The target is the viral anti-CBASS protein Acb1.

Target sequence: MAGKGFACLTLDIEQAKEIHKIFKIAGIECLTPTKFHVTVMQDESNPDIDILVNDATYTATITGVERLGKPGGEWEAIVLLLKSPEIENRHKELKNAGFNHKFPDYTCHMSIVYKPKDTDLDLIELVFKLGVLPEELTFGNEYMETST

Starting binder sequence: MSSEELRRKLRKLRAEIRITERFIPAAKTEMVEDPASIEKEARKLPRFHRILAALIREYRRVKAELNQ

The predicted pose of the binder on its target:
Amino acid sequence: MAGKGFACLTLDIEQAKEIHKIFKIAGIECLTPTKFHVTVMQDESNPDIDILVNDATYTATITGVERLGKPGGEWEAIVLLLKSPEIENRHKELKNAGFNHKFPDYTCHMSIVYKPKDTDLDLIELVFKLGVLPEELTFGNEYMETST
Amino acid sequence: MSSEELRRKLRKLRAEIRITERFIPAAKTEMVEDPASIEKEARKLPRFHRILAALIREYRRVKAELNQ
Repeated sequence: MAGKGFACLTLDIEQAKEIHKIFKIAGIECLTPTKFHVTVMQDESNPDIDILVNDATYTATITGVERLGKPGGEWEAIVLLLKSPEIENRHKELKNAGFNHKFPDYTCHMSIVYKPKDTDLDLIELVFKLGVLPEELTFGNEYMETST
Repeated sequence: MSSEELRRKLRKLRAEIRITERFIPAAKTEMVEDPASIEKEARKLPRFHRILAALIREYRRVKAELNQ
């Protein structure tokens, strides 16, 4: 299958279910567990680039919470910021293989909610500060996704 | 700070207090059975209590300011 504009990693399903439950307790209507992921490469200019996806697993730690996208926009999101030398190395591998990341810098993050409510940022920040989220996240099942 | 702003802040603090209380270990203890995990969750108790105390202290401060 040719490249589709996104190379992504899936969050471990048990951690995804745990994170979903935690945010539900906080009153946040977050993404369903199967939709938690990290984008490793976004290259919309080369949709036909073929990569050999691998079965590797990667670890990441949560370093913060941030709002992304234009306020009120279709892609406005609140994300967990992540640190993962392993995922950053995979991004670099894909760049060296010929992919052109849409943005000049790569920031590893995982979206929690799109089109957030006014209170969602504060509540997600509280959840992070409370220390109830898993200390180390596991990602794998690399896949390609179309950006349409 | 105006009275409207102070009342809004009180509502936010009350919500944060309620949510923090939902995570207090009685609920999490039901989810964790092995000794290492129990000890790890118990070490989180001072953090929850510090955050809760800080929220309650700020709530009282803002309420006092509103009543002046």

All structures and effects on binding described here are a model's predictions, and none has been measured.

## Mutant 1: I19W/I51L

I19W/I51L underperforms the starting design, the initial baseline, in silico. In that baseline, I19 on binder helix 1 nestles against target A26, L123 and L126, and I51 on helix 2 meets target L130. The mutant cannot be placed reliably, perhaps because tryptophan is too bulky for the site, although I51L may contribute.

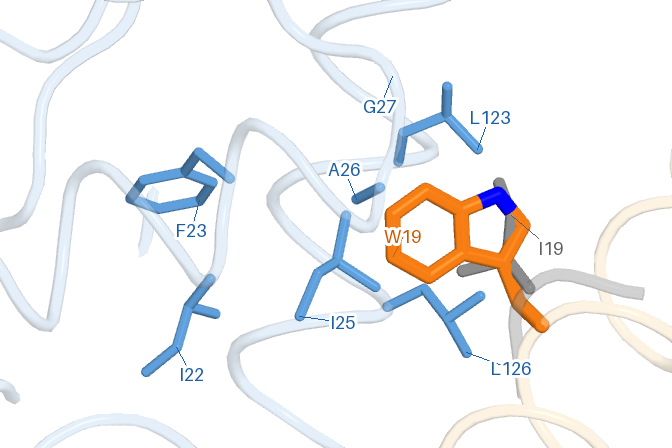
I19W overlaid on the baseline pose near target A26, L123 and L126, with the old side chain gray, the new one orange and target residues blue. The close-ups each come from a single predicted structure, whose polar contacts are dashed; the text counts only contacts that most of the models share.

## Mutant 2: F23A/R47K

With F23A/R47K, the modelled interface deteriorates. Binder F23 lies against target I22, I25, L130 and V132, while binder R47 contacts L130 and hydrogen-bonds to its backbone. No dependable binding mode remains, plausibly because alanine leaves that hydrophobic patch uncovered.

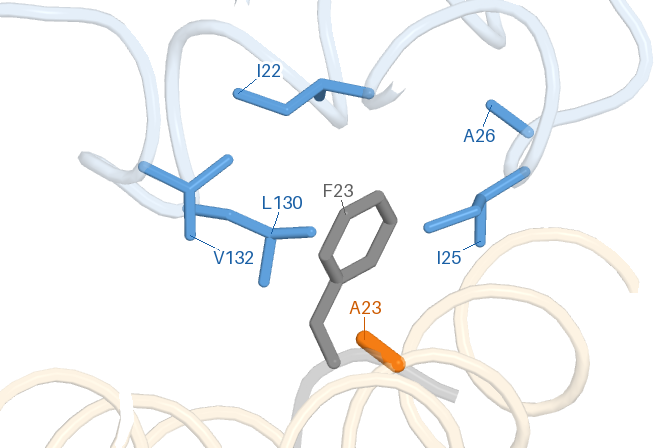
F23A beside target I22, I25, A26, L130 and V132.

## Mutant 3: K12Y/K28D

K12Y/K28D ranks lower than the baseline. On binder helix 1, K12 forms a salt bridge with target D122, whereas K28 has no consistent partner. Both swaps remove positive charge, and losing the bridge may help explain why the mutant's placement is uncertain.

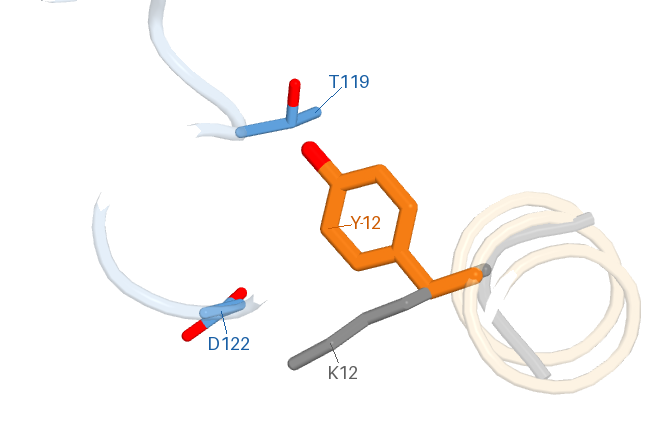
K12Y beside target T119 and D122.

## Mutant 4: K44I/F48Y

K44I/F48Y ranks about level with the baseline and is not retained. Binder I44 only grazes target L130 and G131, giving up the lysine's hydrogen bond to the G131 backbone. Y48 preserves the aromatic contact with target L130 and V132. Elsewhere, binder F23 reaches target A26, and binder E30 and K40 form salt bridges with target K21 and E18, respectively. These gains may offset the lost bond.

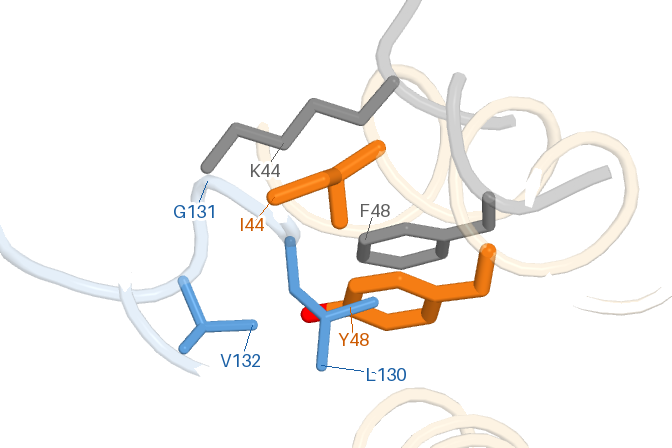
F48Y and K44I beside target L130, G131 and V132.

## Mutant 5: E16N/I19T

The E16N/I19T mutant underperforms in silico. Binder E16 rests against target L126, which I19 also contacts along with A26 and L123. The smaller, polar replacements probably cover this nonpolar surface poorly, and the model finds no convincing arrangement.

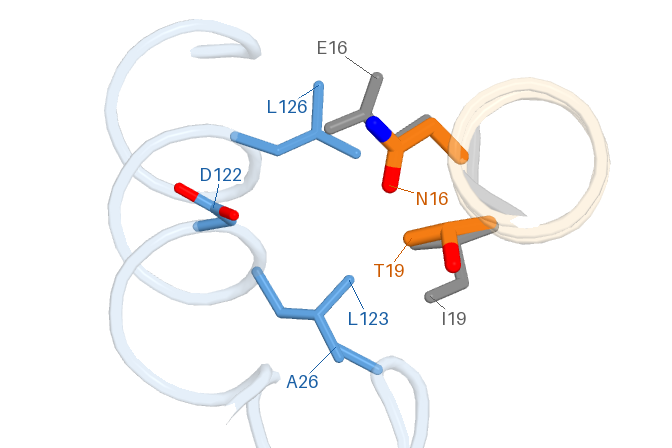
E16N and I19T overlaid on the baseline pose near target A26, D122, L123 and L126.

## Mutant 6: F23I/K40V

F23I/K40V ranks below the baseline. Isoleucine is hydrophobic but may not span target I22, I25, L130 and V132 as the F23 ring does. Valine on binder helix 2 also cannot keep the K40 salt bridge to target E135. The mutant has no reliable pose to show which loss matters.

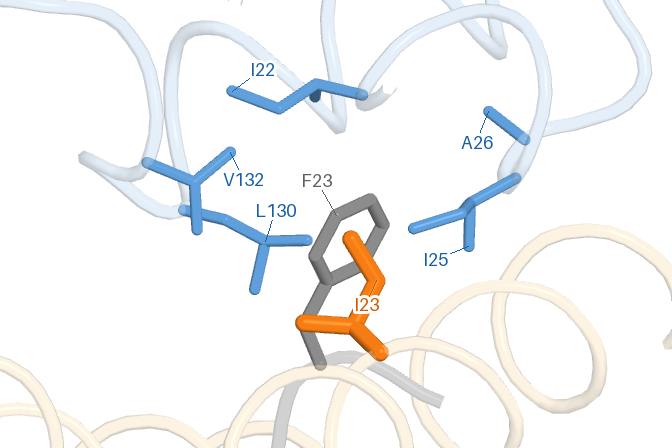
F23I beside target I22, I25, A26, L130 and V132.

## Mutant 7: F23W/F48E

The modelled interface deteriorates with F23W/F48E. The two binder phenylalanines share target L130 and V132, and the complex is poorly defined once both are replaced. Tryptophan may crowd the patch, while glutamate would bring a charge against nonpolar side chains.

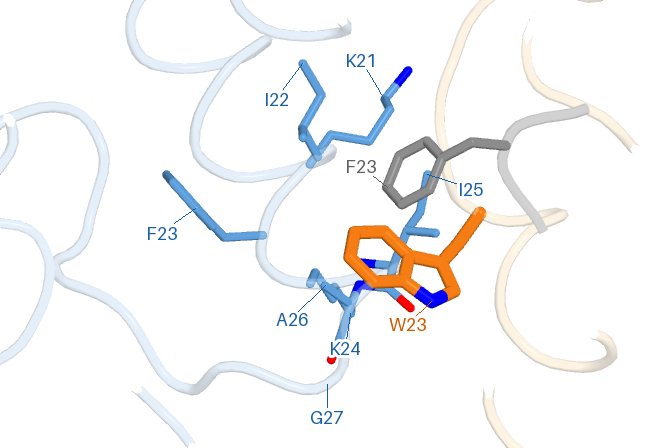
F23W overlaid on the baseline pose near target I22, I25 and A26.

## Mutant 8: K12R/F23E

K12R/F23E also ranks lower. Arginine could in principle keep the binder's salt bridge to target D122, so the likelier cause is glutamate replacing F23 amid hydrophobic target residues. The prediction is too uncertain to confirm any new contacts.

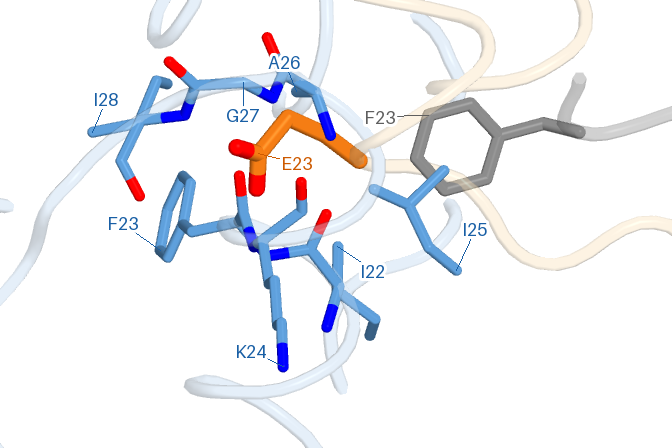
F23E overlaid on the baseline pose near target I22, I25, A26 and I28.

## Mutant 9: E16N/F48S

In silico, E16N/F48S underperforms the baseline and lacks a trustworthy pose. Asparagine shortens the binder side chain facing target L126, and serine removes the ring covering target L130 and V132. Reduced nonpolar contact on both binder helices is a plausible cause.

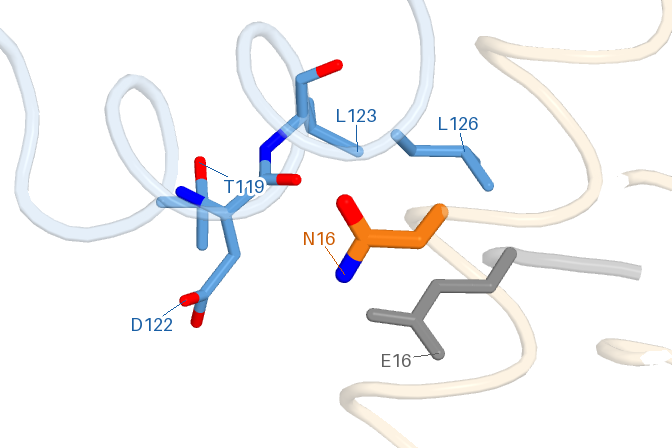
E16N overlaid on the baseline pose near target D122, L123 and L126.

## Mutant 10: F48D/I51M

F48D/I51M ranks lower, with no well-defined complex. Binder F48 and I51 both lean on target L130, and F48 also on V132. Methionine stays hydrophobic, making aspartate the stronger suspect, consistent with the poor showing of the mutants carrying glutamate or serine at position 48.

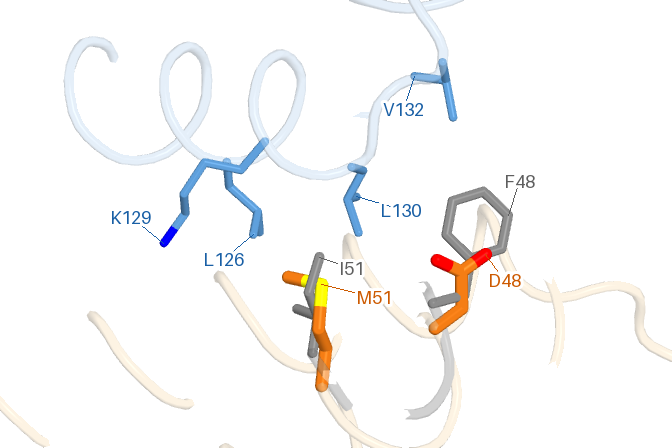
I51M and F48D beside target L126, K129, L130 and V132.

## Mutant 11: K44S/R47L

K44S/R47L causes the modelled interface to deteriorate, leaving the binder's position unresolved. Binder K44 and R47 hydrogen-bond to the backbone of target G131 and L130, where a target helix ends. Serine is probably too short to do so, and leucine has no side-chain donor. Since mutant 4 tolerates losing K44, the swap at 47 may matter more.

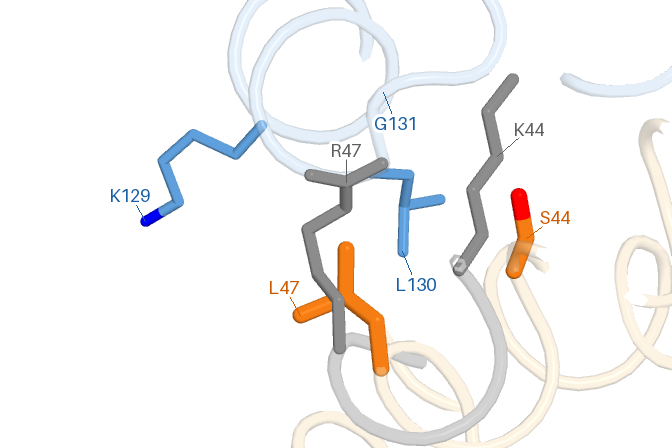
R47L and K44S beside target K129, L130 and G131.

## Mutant 12: T20D/R47K

T20D/R47K underperforms in silico and has no secure placement. Binder T20 only brushes target L126 and L130, but aspartate would put a charge beside these leucines. Lysine keeps the charge of R47 yet may not reproduce its fit against target L130.

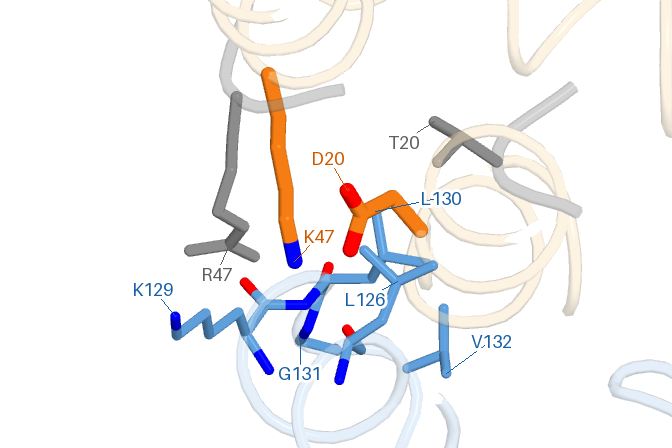
R47K and T20D overlaid on the baseline pose near target L126, L130 and G131.

## Mutant 13: R22N/A36G

R22N/A36G outperforms the baseline in silico by a wide margin and replaces it. On binder helix 1, N22 keeps the hydrogen bond to the target I25 backbone without the arginine's additional side-chain packing. Position 36 on helix 2 has no lasting target contact before or after. Binder F23 gains target A26, while binder R47 loses its hydrogen bond to the L130 backbone.

The binder may settle more snugly onto the hydrophobic patch, but these small changes do not fully explain the gain, and neither swap can be credited alone.

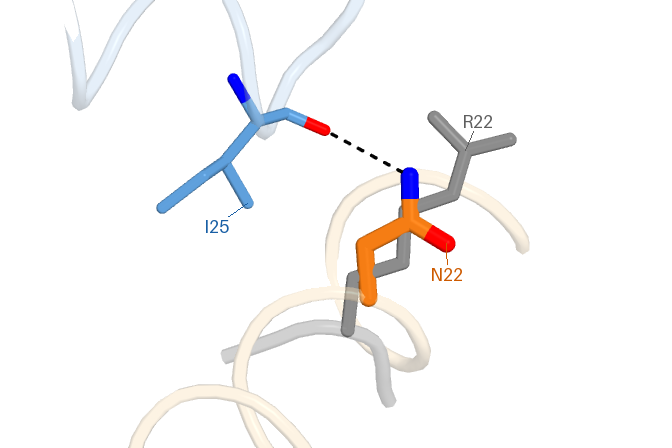
R22N beside target I25.

## Mutant 14: P35S/K40N

P35S/K40N ranks far below the new baseline and cannot be positioned with confidence. Neither residue, both on binder helix 2, holds a steady target contact in this baseline, so contacts do not explain the drop. An effect on the binder's own fold is possible.

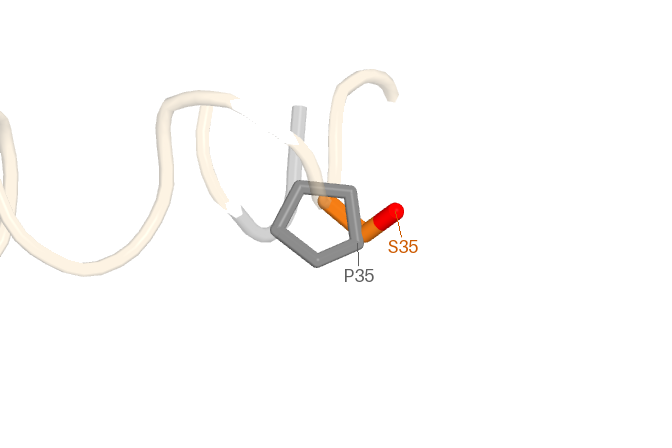
P35S, with no target residue close enough to be drawn.

## Mutant 15: E16M/T29R

The modelled interface improves with E16M/T29R, which becomes the baseline and carries R22N/A36G forward. Binder M16 contacts target L126 as the glutamate did, and its long, nonpolar side chain probably suits leucine better. Binder position 29 makes no consistent target contact either way, though an indirect contribution cannot be excluded.

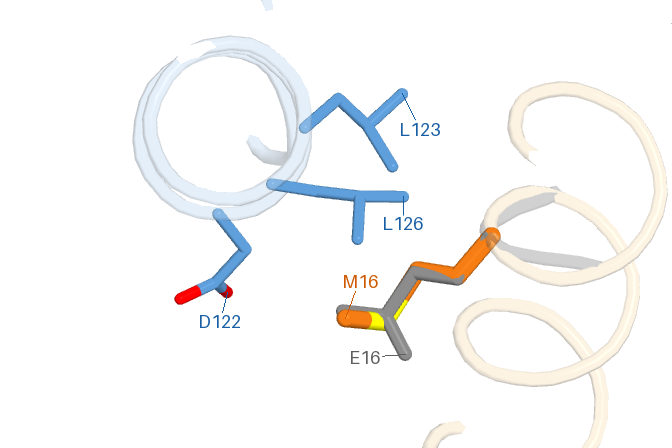
E16M beside target D122, L123 and L126.

## Mutant 16: E30Q/R47V

E30Q/R47V ranks much lower than the baseline. Binder Q30 loses the glutamate's faint contact with target K21, and V47 hardly reaches target L130, against which the arginine rested. Binder I51 gains target K129, but helix 1 loses the N22 hydrogen bond, the F23 contact with target A26, and the contact of its own A26 with target I25. The pattern suggests that the binder shifts away from the target's I25 side.

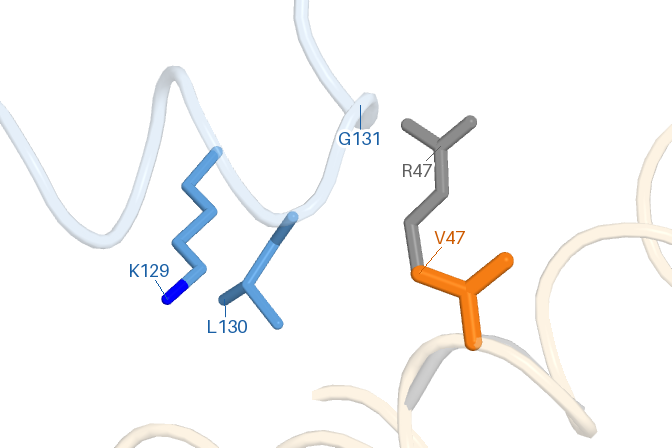
R47V beside target K129, L130 and G131.

## Mutant 17: T20F/N22H

With T20F/N22H, the modelled interface deteriorates sharply, and no credible pose remains. In the baseline, binder T20 sits against target L130 and N22 bonds to the target I25 backbone. Phenylalanine may be too large for its space, and histidine may not recreate the bond.

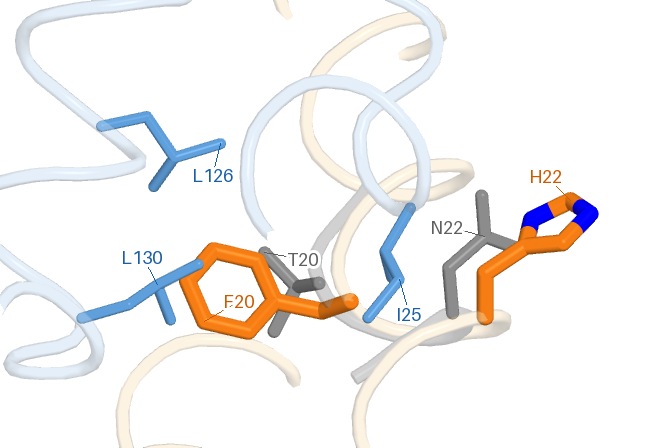
T20F and N22H overlaid on the baseline pose near target I25, L126 and L130.

## What the predictions favor

The best design is mutant 15, carrying E16M/R22N/T29R/A36G. It ranks far above the start and has a confidently predicted interface.

Final binder sequence: MSSEELRRKLRKLRAMIRITENFIPAAKREMVEDPGSIEKEARKLPRFHRILAALIREYRRVKAELNQ

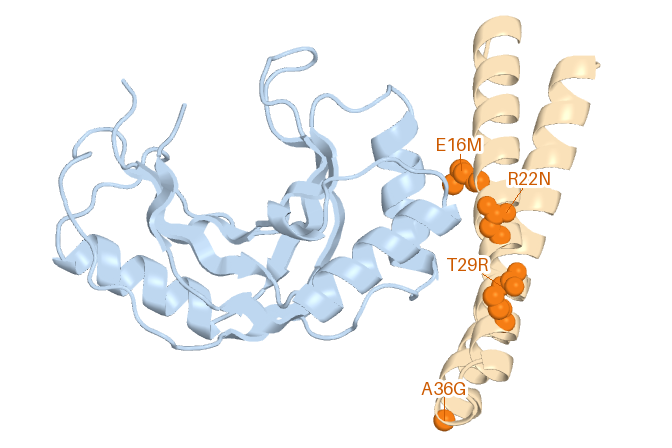
The final complex, with the target pale blue, the binder pale orange and side chains that differ from the start as orange spheres.

The predictions favor close coverage of the hydrophobic patch formed by target I22, I25, A26, L123, L126, L130 and V132. On binder helix 1, that means phenylalanine at 23, isoleucine at 19, a long nonpolar residue such as methionine at 16, and compact threonine at 20. On helix 2, an aromatic residue at 48, isoleucine at 51 and the long arginine at 47 gather around target L130. At the edges, binder K12 pairs with target D122 and N22 bonds to the target I25 backbone.

Because every mutant combines two swaps, these preferences are inferences. The predictions argue against charged or small polar residues at binder positions 19, 23 and 48, large rings at 19 and 20, resizing F23 and shortening R47. They also favor keeping P35 and K40, although neither has a steady target contact in the final design.